# An antibody Fv against a STAS/SEC14 domain-containing protein

The target, a STAS/SEC14 domain-containing protein: MITHKILTDEAVVVVIPNGPLTETDFVQLTADVDAWLATHQSLNGLLIYTKTFPGWEDFDGLLEHIKFVKDHHQKIGKVALVSDSKLATIAPRLAKHFIEAQIKTFGYDHYGSALAWLDS

The starting Fv: VH: EVKLVESGGGLVQPGGSLSLSCAASGFPDDDDAMTWVRQPPGKALEWLALIRSESDGGTTEYSASVKGRFTISRDNSQSILYLQMNALRAEDSATYYCTRSEEFSRFPFYWGQGTTLTVSS VL: DIQMTQSPASLSVSVGETVTITCRATKNVDGELAWYQQKQGRSPQLLVYAARILADGVPSRFSGSGSGTQFSLRINSLQSEDFGNYYCQHAYDFPYTFGGGTKLEIK

Computed backbone of the complex, before any changes:
Amino acid sequence: MITHKILTDEAVVVVIPNGPLTETDFVQLTADVDAWLATHQSLNGLLIYTKTFPGWEDFDGLLEHIKFVKDHHQKIGKVALVSDSKLATIAPRLAKHFIEAQIKTFGYDHYGSALAWLDS
Amino acid sequence: EVKLVESGGGLVQPGGSLSLSCAASGFPDDDDAMTWVRQPPGKALEWLALIRSESDGGTTEYSASVKGRFTISRDNSQSILYLQMNALRAEDSATYYCTRSEEFSRFPFYWGQGTTLTVSS
Amino acid sequence: DIQMTQSPASLSVSVGETVTITCRATKNVDGELAWYQQKQGRSPQLLVYAARILADGVPSRFSGSGSGTQFSLRINSLQSEDFGNYYCQHAYDFPYTFGGGTKLEIK
Repeated sequence: MITHKILTDEAVVVVIPNGPLTETDFVQLTADVDAWLATHQSLNGLLIYTKTFPGWEDFDGLLEHIKFVKDHHQKIGKVALVSDSKLATIAPRLAKHFIEAQIKTFGYDHYGSALAWLDS
Repeated sequence: EVKLVESGGGLVQPGGSLSLSCAASGFPDDDDAMTWVRQPPGKALEWLALIRSESDGGTTEYSASVKGRFTISRDNSQSILYLQMNALRAEDSATYYCTRSEEFSRFPFYWGQGTTLTVSS
Repeated sequence: DIQMTQSPASLSVSVGETVTITCRATKNVDGELAWYQQKQGRSPQLLVYAARILADGVPSRFSGSGSGTQFSLRINSLQSEDFGNYYCQHAYDFPYTFGGGTKLEIK
């Protein structure tokens, strides 16, 4: 399961992984992003917000689906991961999946730093 | 319309105790952090305490100036934030503001009108 | 604790001028900085968060900038309703301290 929210003033898509991922979760995410872009011309980026890192299977699945959304609908130049998960194990996997985008990781309590970076 | 309303301020002697409350209305859920901020007359704002939402663990944080004397708590069933203040000192005299964050932020997005505490003999 | 230093402490300016207020942190706070306006006798109101993002309903003549330890709030084409006190605040590490304030007076 994931939930998502588009922050209208920030032009950021926030994705919150909170259980096993479903195909329906990503279909709804894609539809909402498309609706946003029909009335707005830009998106500052994608923010993945989770207190703890999902299991490796869920994390790789999440990254593949987010890359699919990025490649399919619009080039998202920045991806922020906001989590308390161990950065050393996460950073190589992020770089592997998002080599053409700017990707940055932030601690769970540093959501504001991620927003500022996405808006820069 | 979202709204925060503080109450419980007044005149207290040094060493006394007082409890402030803040009624929140019009918010869609209880999923935002809440804080207390005070302002002594004619002085700058001072951050005092934060309580996280239940979904974020419900944990609290305090400034050193009030830690051990003040206790922040919330009752989500009534949408009320509390500040229990013990061992009050003259320097605690201020207007006390209830605040609430938004969008996973810890910044005060919403402010009440404030309630005034005077600690004087 | 991270301390926030605002400058100037006060300004006297005319309507139509451009004003810049600065805020310096003793340690890196990335972009976790907010600006508030407080008119006399009123509660503070959020103007800017995440260093650069305008809060709902805030006129576009306000803008925030900066990162790390140095931040600015700019008010273009100052209006008579803009006078009052301005505060910065970081939300990087606890406690989330405020700056000492800047009093903006109409000349």

Each effect described here rests on a computed assessment of a predicted structure, not on measurement.

## The light chain and CDR-H3

What do L:Y49H and L:Y92L do to the starting design, the first incumbent? (H: and L: mark the binder's heavy and light chains, each numbered sequentially; target residues have no prefix.) Framework residue L:Y49 hydrogen-bonds to target E10, and L:Y92 in CDR-L3 rests against target H110.

The pair ranks lower. L:L92 still touches H110 and adds a backbone hydrogen bond, but L:H49 has no lasting contact. Losing E10 may be the cost, though contacts also rearrange elsewhere.

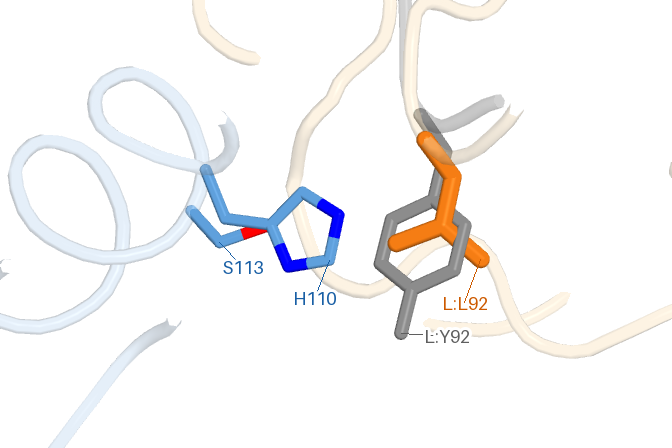
L:Y92L beside target H110 and S113, with the old side chain gray, the new one orange and target residues blue. Throughout, dashed lines are the polar contacts of just the one model drawn; the discussion ignores those that don't recur across predictions.

How do L:I53N and L:D93Y fare? L:I53 in CDR-L2 lies against target E10 and L115, while L:D93 only grazes H110.

They are predicted to diminish binding. L:Y93 settles against H110, but L:N53 loses L115 and merely brushes E10 and D119. A polar amide probably covers this leucine poorly.

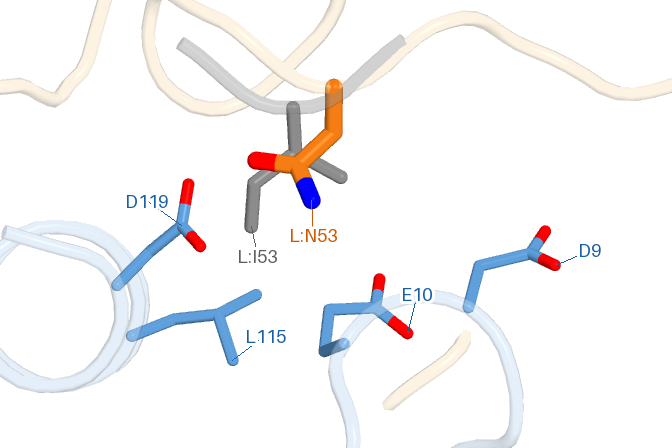
L:I53N with target D9, E10, L115 and D119.

What follows from H:E103H with L:R52K? H:E103 in CDR-H3 touches target L7, makes a backbone hydrogen bond to Y111 and sits near the like-charged E10. L:R52 touches S120 and holds D119 by a salt bridge and a hydrogen bond to its backbone.

The calculation disfavors the pair. Both new residues make only glancing contact. Lysine keeps the charge, but may lack the reach and multiple hydrogen-bond donors that D119 calls for.

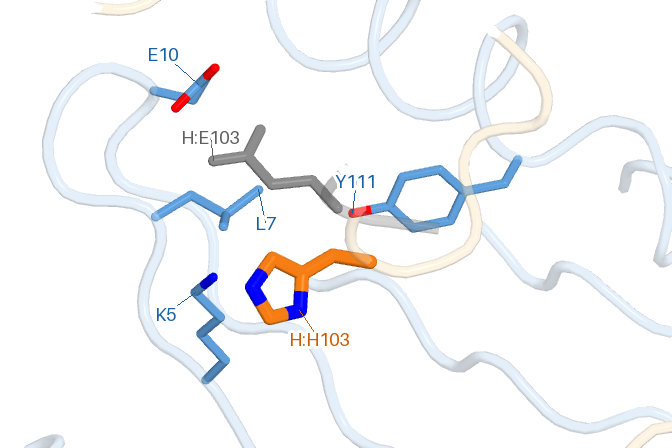
H:E103H with target K5, L7, E10 and Y111.

What if lysine enters twice, as H:R106K and L:Y92K? H:R106 forms a salt bridge with target D109, and L:Y92 leans on H110.

The variant ranks about level, so the incumbent stays. The pose shifts, H:K106 bonds to the backbone of D109, and L:K92 has no steady partner. A new backbone hydrogen bond from H:F104 to target Y49 may help offset the losses.

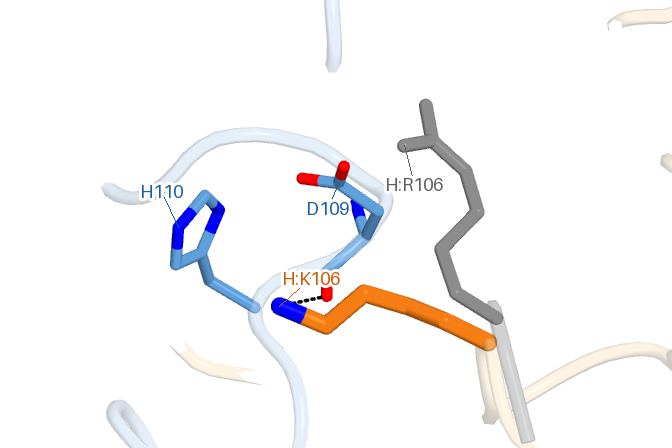
H:R106K near target D109 and H110, with the old binder laid onto the new pose.

## The acidic residues and the hydrophobic patch

How do L:V29Y, L:Y49N and L:Y92H act together? L:V29 skims target S113, while the two tyrosines contact E10 and H110.

The trial ranks far lower, and the binder cannot be placed reliably. Both tyrosines are replaced, as in the milder first trial, so the different substitutes or the bulk at L:29 may add to the cost.

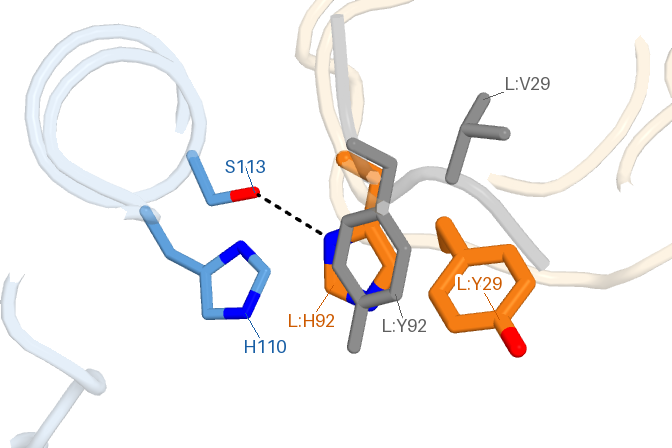
L:Y92H and L:V29Y with target H110 and S113.

What comes of H:D56H, L:R52N and L:I53K? H:D56 lightly touches target K51 and Y108, L:R52 pairs with D119, and L:I53 covers E10 and L115.

A large predicted loss follows, with no dependable pose. Removing a salt bridge and its neighboring nonpolar contact together is a plausible cause.

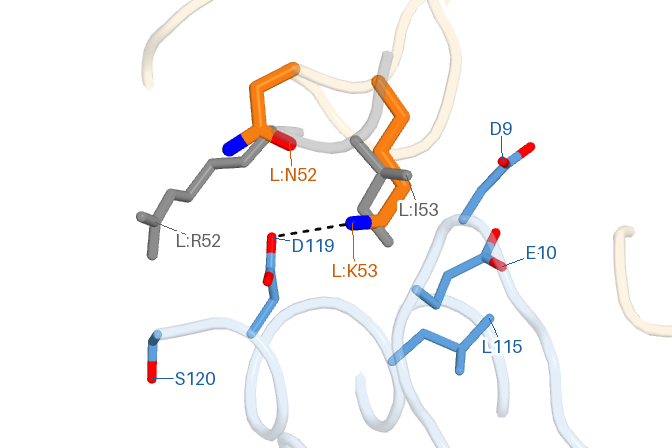
L:I53K and L:R52N with target E10, L115, D119 and S120.

What is the effect of H:F104G, H:S105T and L:R52K? H:F104 sits against target V14, I16, Y49 and Y111, H:S105 just reaches Y111, and L:R52 holds D119.

The set is predicted to impair binding severely, and its placement is uncertain. Glycine would leave that hydrophobic patch uncovered, which makes it a suspect, although the trial does not isolate it.

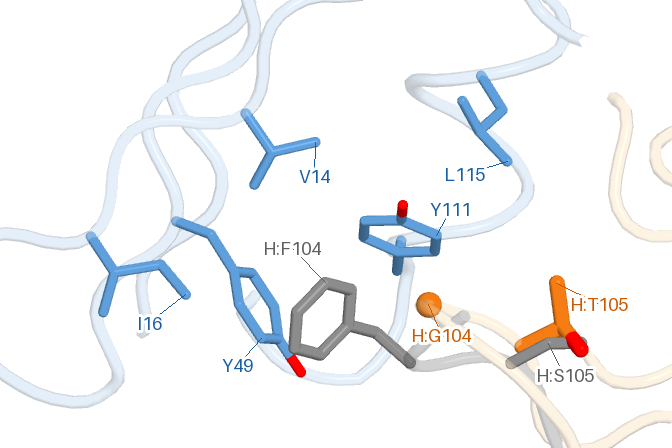
H:F104G and H:S105T laid onto the incumbent's pose, with target V14, I16, Y49 and Y111.

Where do H:R106F and L:R52K leave the design? These arginines form salt bridges with target D109 and D119, respectively.

It ranks lower. H:F106 lies against D109, which now pairs with the heavy chain's H:R52, while L:K52 scarcely reaches A116, D119 and S120. The new bridge apparently does not make up for the two removed.

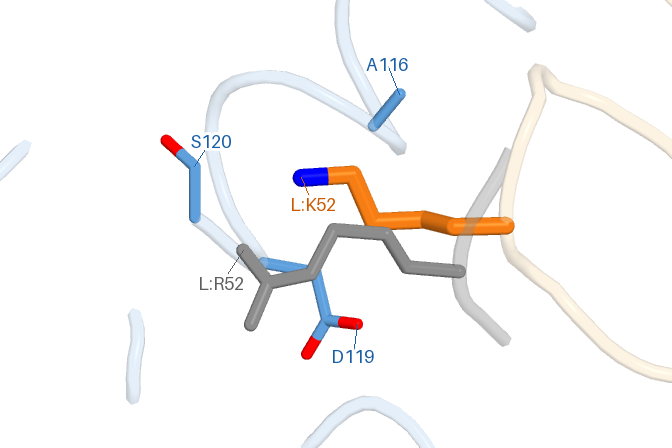
L:R52K with target A116, D119 and S120.

## The target's last helix and its surroundings

What happens with L:D30R, L:E32Y and L:Y49A? In CDR-L1, L:D30 hydrogen-bonds to target S113, and L:E32 bonds to H110 and S113 while touching G112. L:Y49 bonds to E10.

The calculation strongly disfavors the set and finds no trustworthy pose. Acidic side chains generally suit the start of a helix, where backbone NH groups are exposed, so removing two here may be costly.

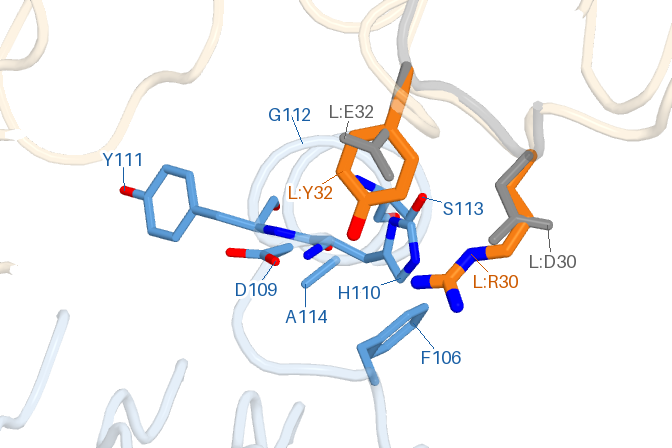
L:E32Y and L:D30R laid onto the incumbent's pose, with target H110, G112 and S113.

How does the design respond to H:F104I, H:S105R and L:R52G? The original residues cover the hydrophobic patch, graze target Y111 and pair with D119, respectively.

It ranks far lower, with no reliable contacts to inspect. Isoleucine may not match the ring's broad surface, but the added arginine or the missing salt bridge could equally be responsible.

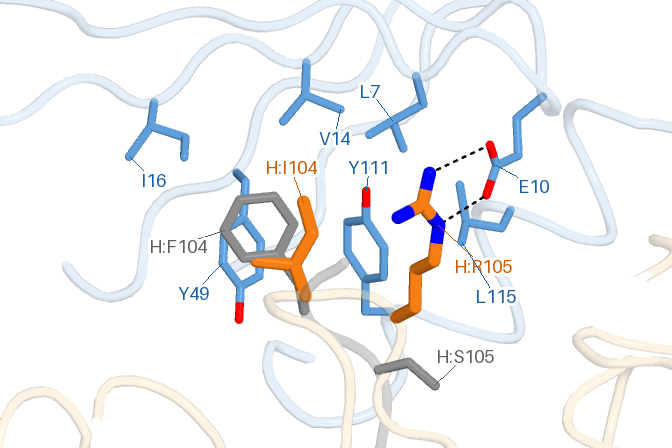
H:F104I and H:S105R with target V14, I16, Y49 and Y111.

What about exchanging two acids for nonpolar residues, L:E32I and L:D56L? L:E32 bonds to target H110 and S113, whereas L:D56 lies near the like-charged D9.

Binding is predicted to diminish sharply, and no pose is convincing. Any relief of repulsion near D9 seems outweighed, perhaps because isoleucine's side chain cannot hydrogen-bond.

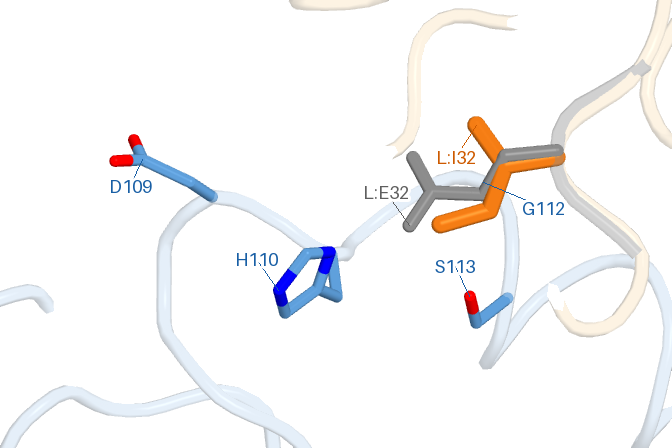
L:E32I laid onto the incumbent's pose, with target D109, H110, G112 and S113.

How do L:E32Y and L:I53V compare with the incumbent? L:E32 meets target H110, G112 and S113, and L:I53 meets E10 and L115.

They rank far below it, leaving the arrangement unresolved. Valine removes just one carbon, so the bulky, uncharged tyrosine is the likelier cause.

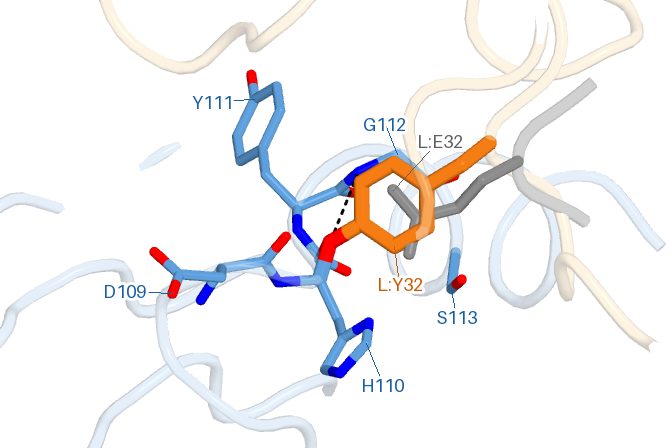
L:E32Y with target H110, Y111, G112 and S113.

What results from H:F104W with L:R52K? The phenylalanine occupies the patch around target I16 and Y49, and the arginine bridges to D119.

The predicted loss is large, and the binder finds no clear position. Two other trials containing L:R52K lose less, which suggests that tryptophan fits the patch poorly.

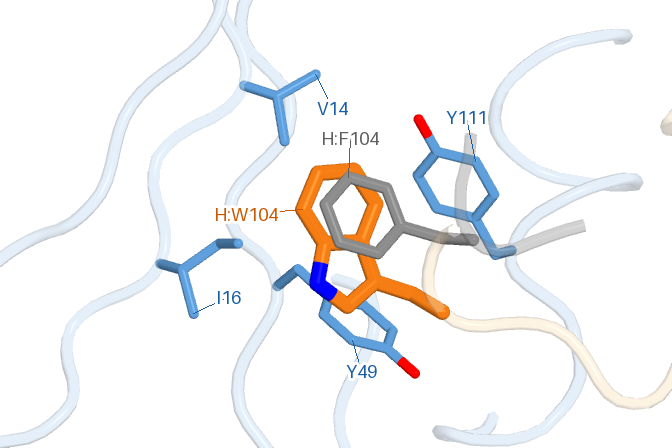
H:F104W with target V14, I16, Y49 and Y111.

What do two leucines, L:E32L and L:Y92L, bring? Both original residues touch target H110, and L:E32 also bonds to S113.

The pair is strongly disfavored by the calculation, with no credible pose. Since L:Y92L is compatible with a defined complex in the first trial, suspicion falls on losing the glutamate.

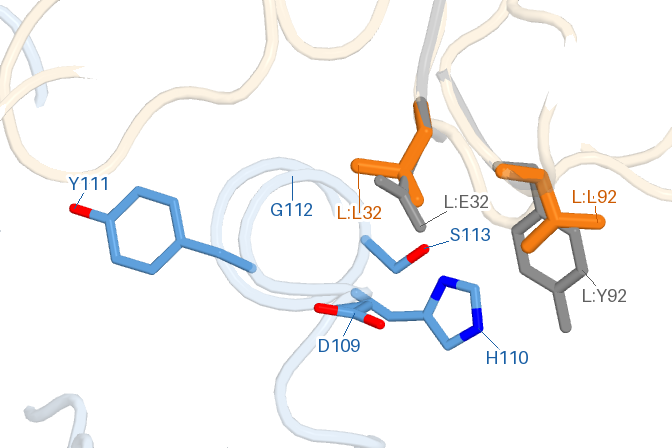
L:E32L and L:Y92L laid onto the incumbent's pose, with target H110, G112 and S113.

What happens when L:G31A accompanies L:I53F? L:G31 hardly reaches target A116, and L:I53 rests on E10 and L115.

The pair is predicted to improve binding and becomes the incumbent. L:A31 touches S113 and makes a backbone hydrogen bond to it, while L:F53 keeps E10 and L115 and adds A116 and D119. Fuller coverage of the helix probably helps, though neither change is tested alone. H:E103 loses its contacts with L7 and Y111, and L:D30 its bond to S113, so these appear dispensable.

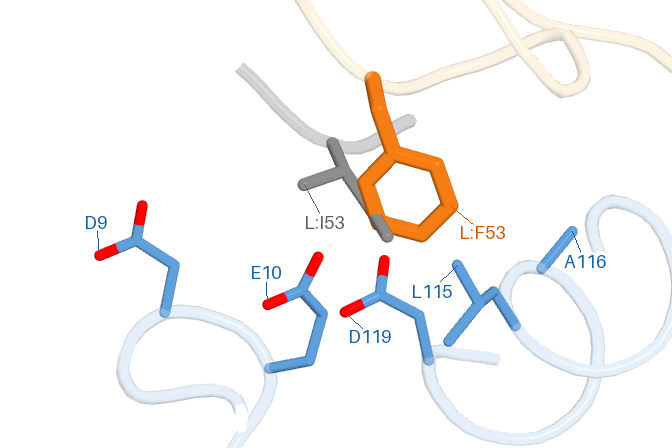
L:I53F with target E10, L115, A116 and D119.

With those changes carried forward, what do H:D30T, H:S55T and H:S105T do? None of the three original residues steadily contacts the target in this incumbent.

The variant ranks higher and takes over. Only H:T105 gains a contact, against target Y111, plausibly through its added methyl group. Meanwhile H:D56 trades a salt bridge with K51 for packing and a hydrogen bond with Y108, so the other threonines may act indirectly. H:S105T also appears in the large loss with H:F104G and L:R52K, where those companions presumably dominate.

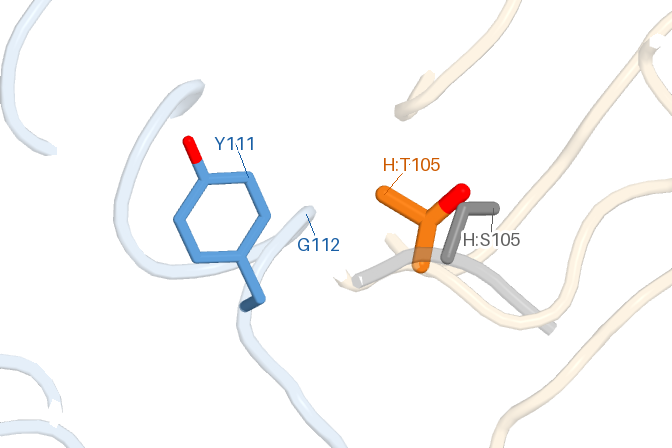
H:S105T with target Y111 and G112.

## The whole interface

The best design carries L:G31A, L:I53F, H:D30T, H:S55T and H:S105T. It ranks far higher than the start, and its interface is predicted with moderate confidence.

Its sequence: VH: EVKLVESGGGLVQPGGSLSLSCAASGFPDTDDAMTWVRQPPGKALEWLALIRSETDGGTTEYSASVKGRFTISRDNSQSILYLQMNALRAEDSATYYCTRSEEFTRFPFYWGQGTTLTVSS VL: DIQMTQSPASLSVSVGETVTITCRATKNVDAELAWYQQKQGRSPQLLVYAARFLADGVPSRFSGSGSGTQFSLRINSLQSEDFGNYYCQHAYDFPYTFGGGTKLEIK

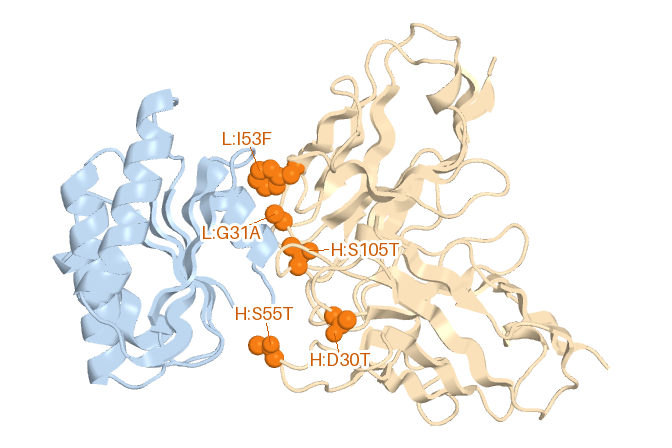
The final complex, with the target pale blue, the binder pale orange and side chains that differ from the start as orange spheres.

Every trial combines changes, so preferences at single positions are inferences. Along the target helix, the predictions favor a small alanine at L:31 beside S113, glutamate at L:32 bonding to S113, arginine at L:52 paired with D119, and an aromatic ring at L:53 over L115 and A116. In the heavy chain they favor phenylalanine at H:104 on I16, Y49 and Y111, supported by threonine at H:105 and aspartate at H:56. H:R106 and L:Y92 engage D109 and H110, although lysines at both rank about level.

The predictions argue against nonpolar or aromatic residues at L:32, any of the tested replacements for H:F104 or L:R52, and polar side chains at L:53. Variants that replace L:Y49 also all rank lower, although it is not among the final design's steady contacts.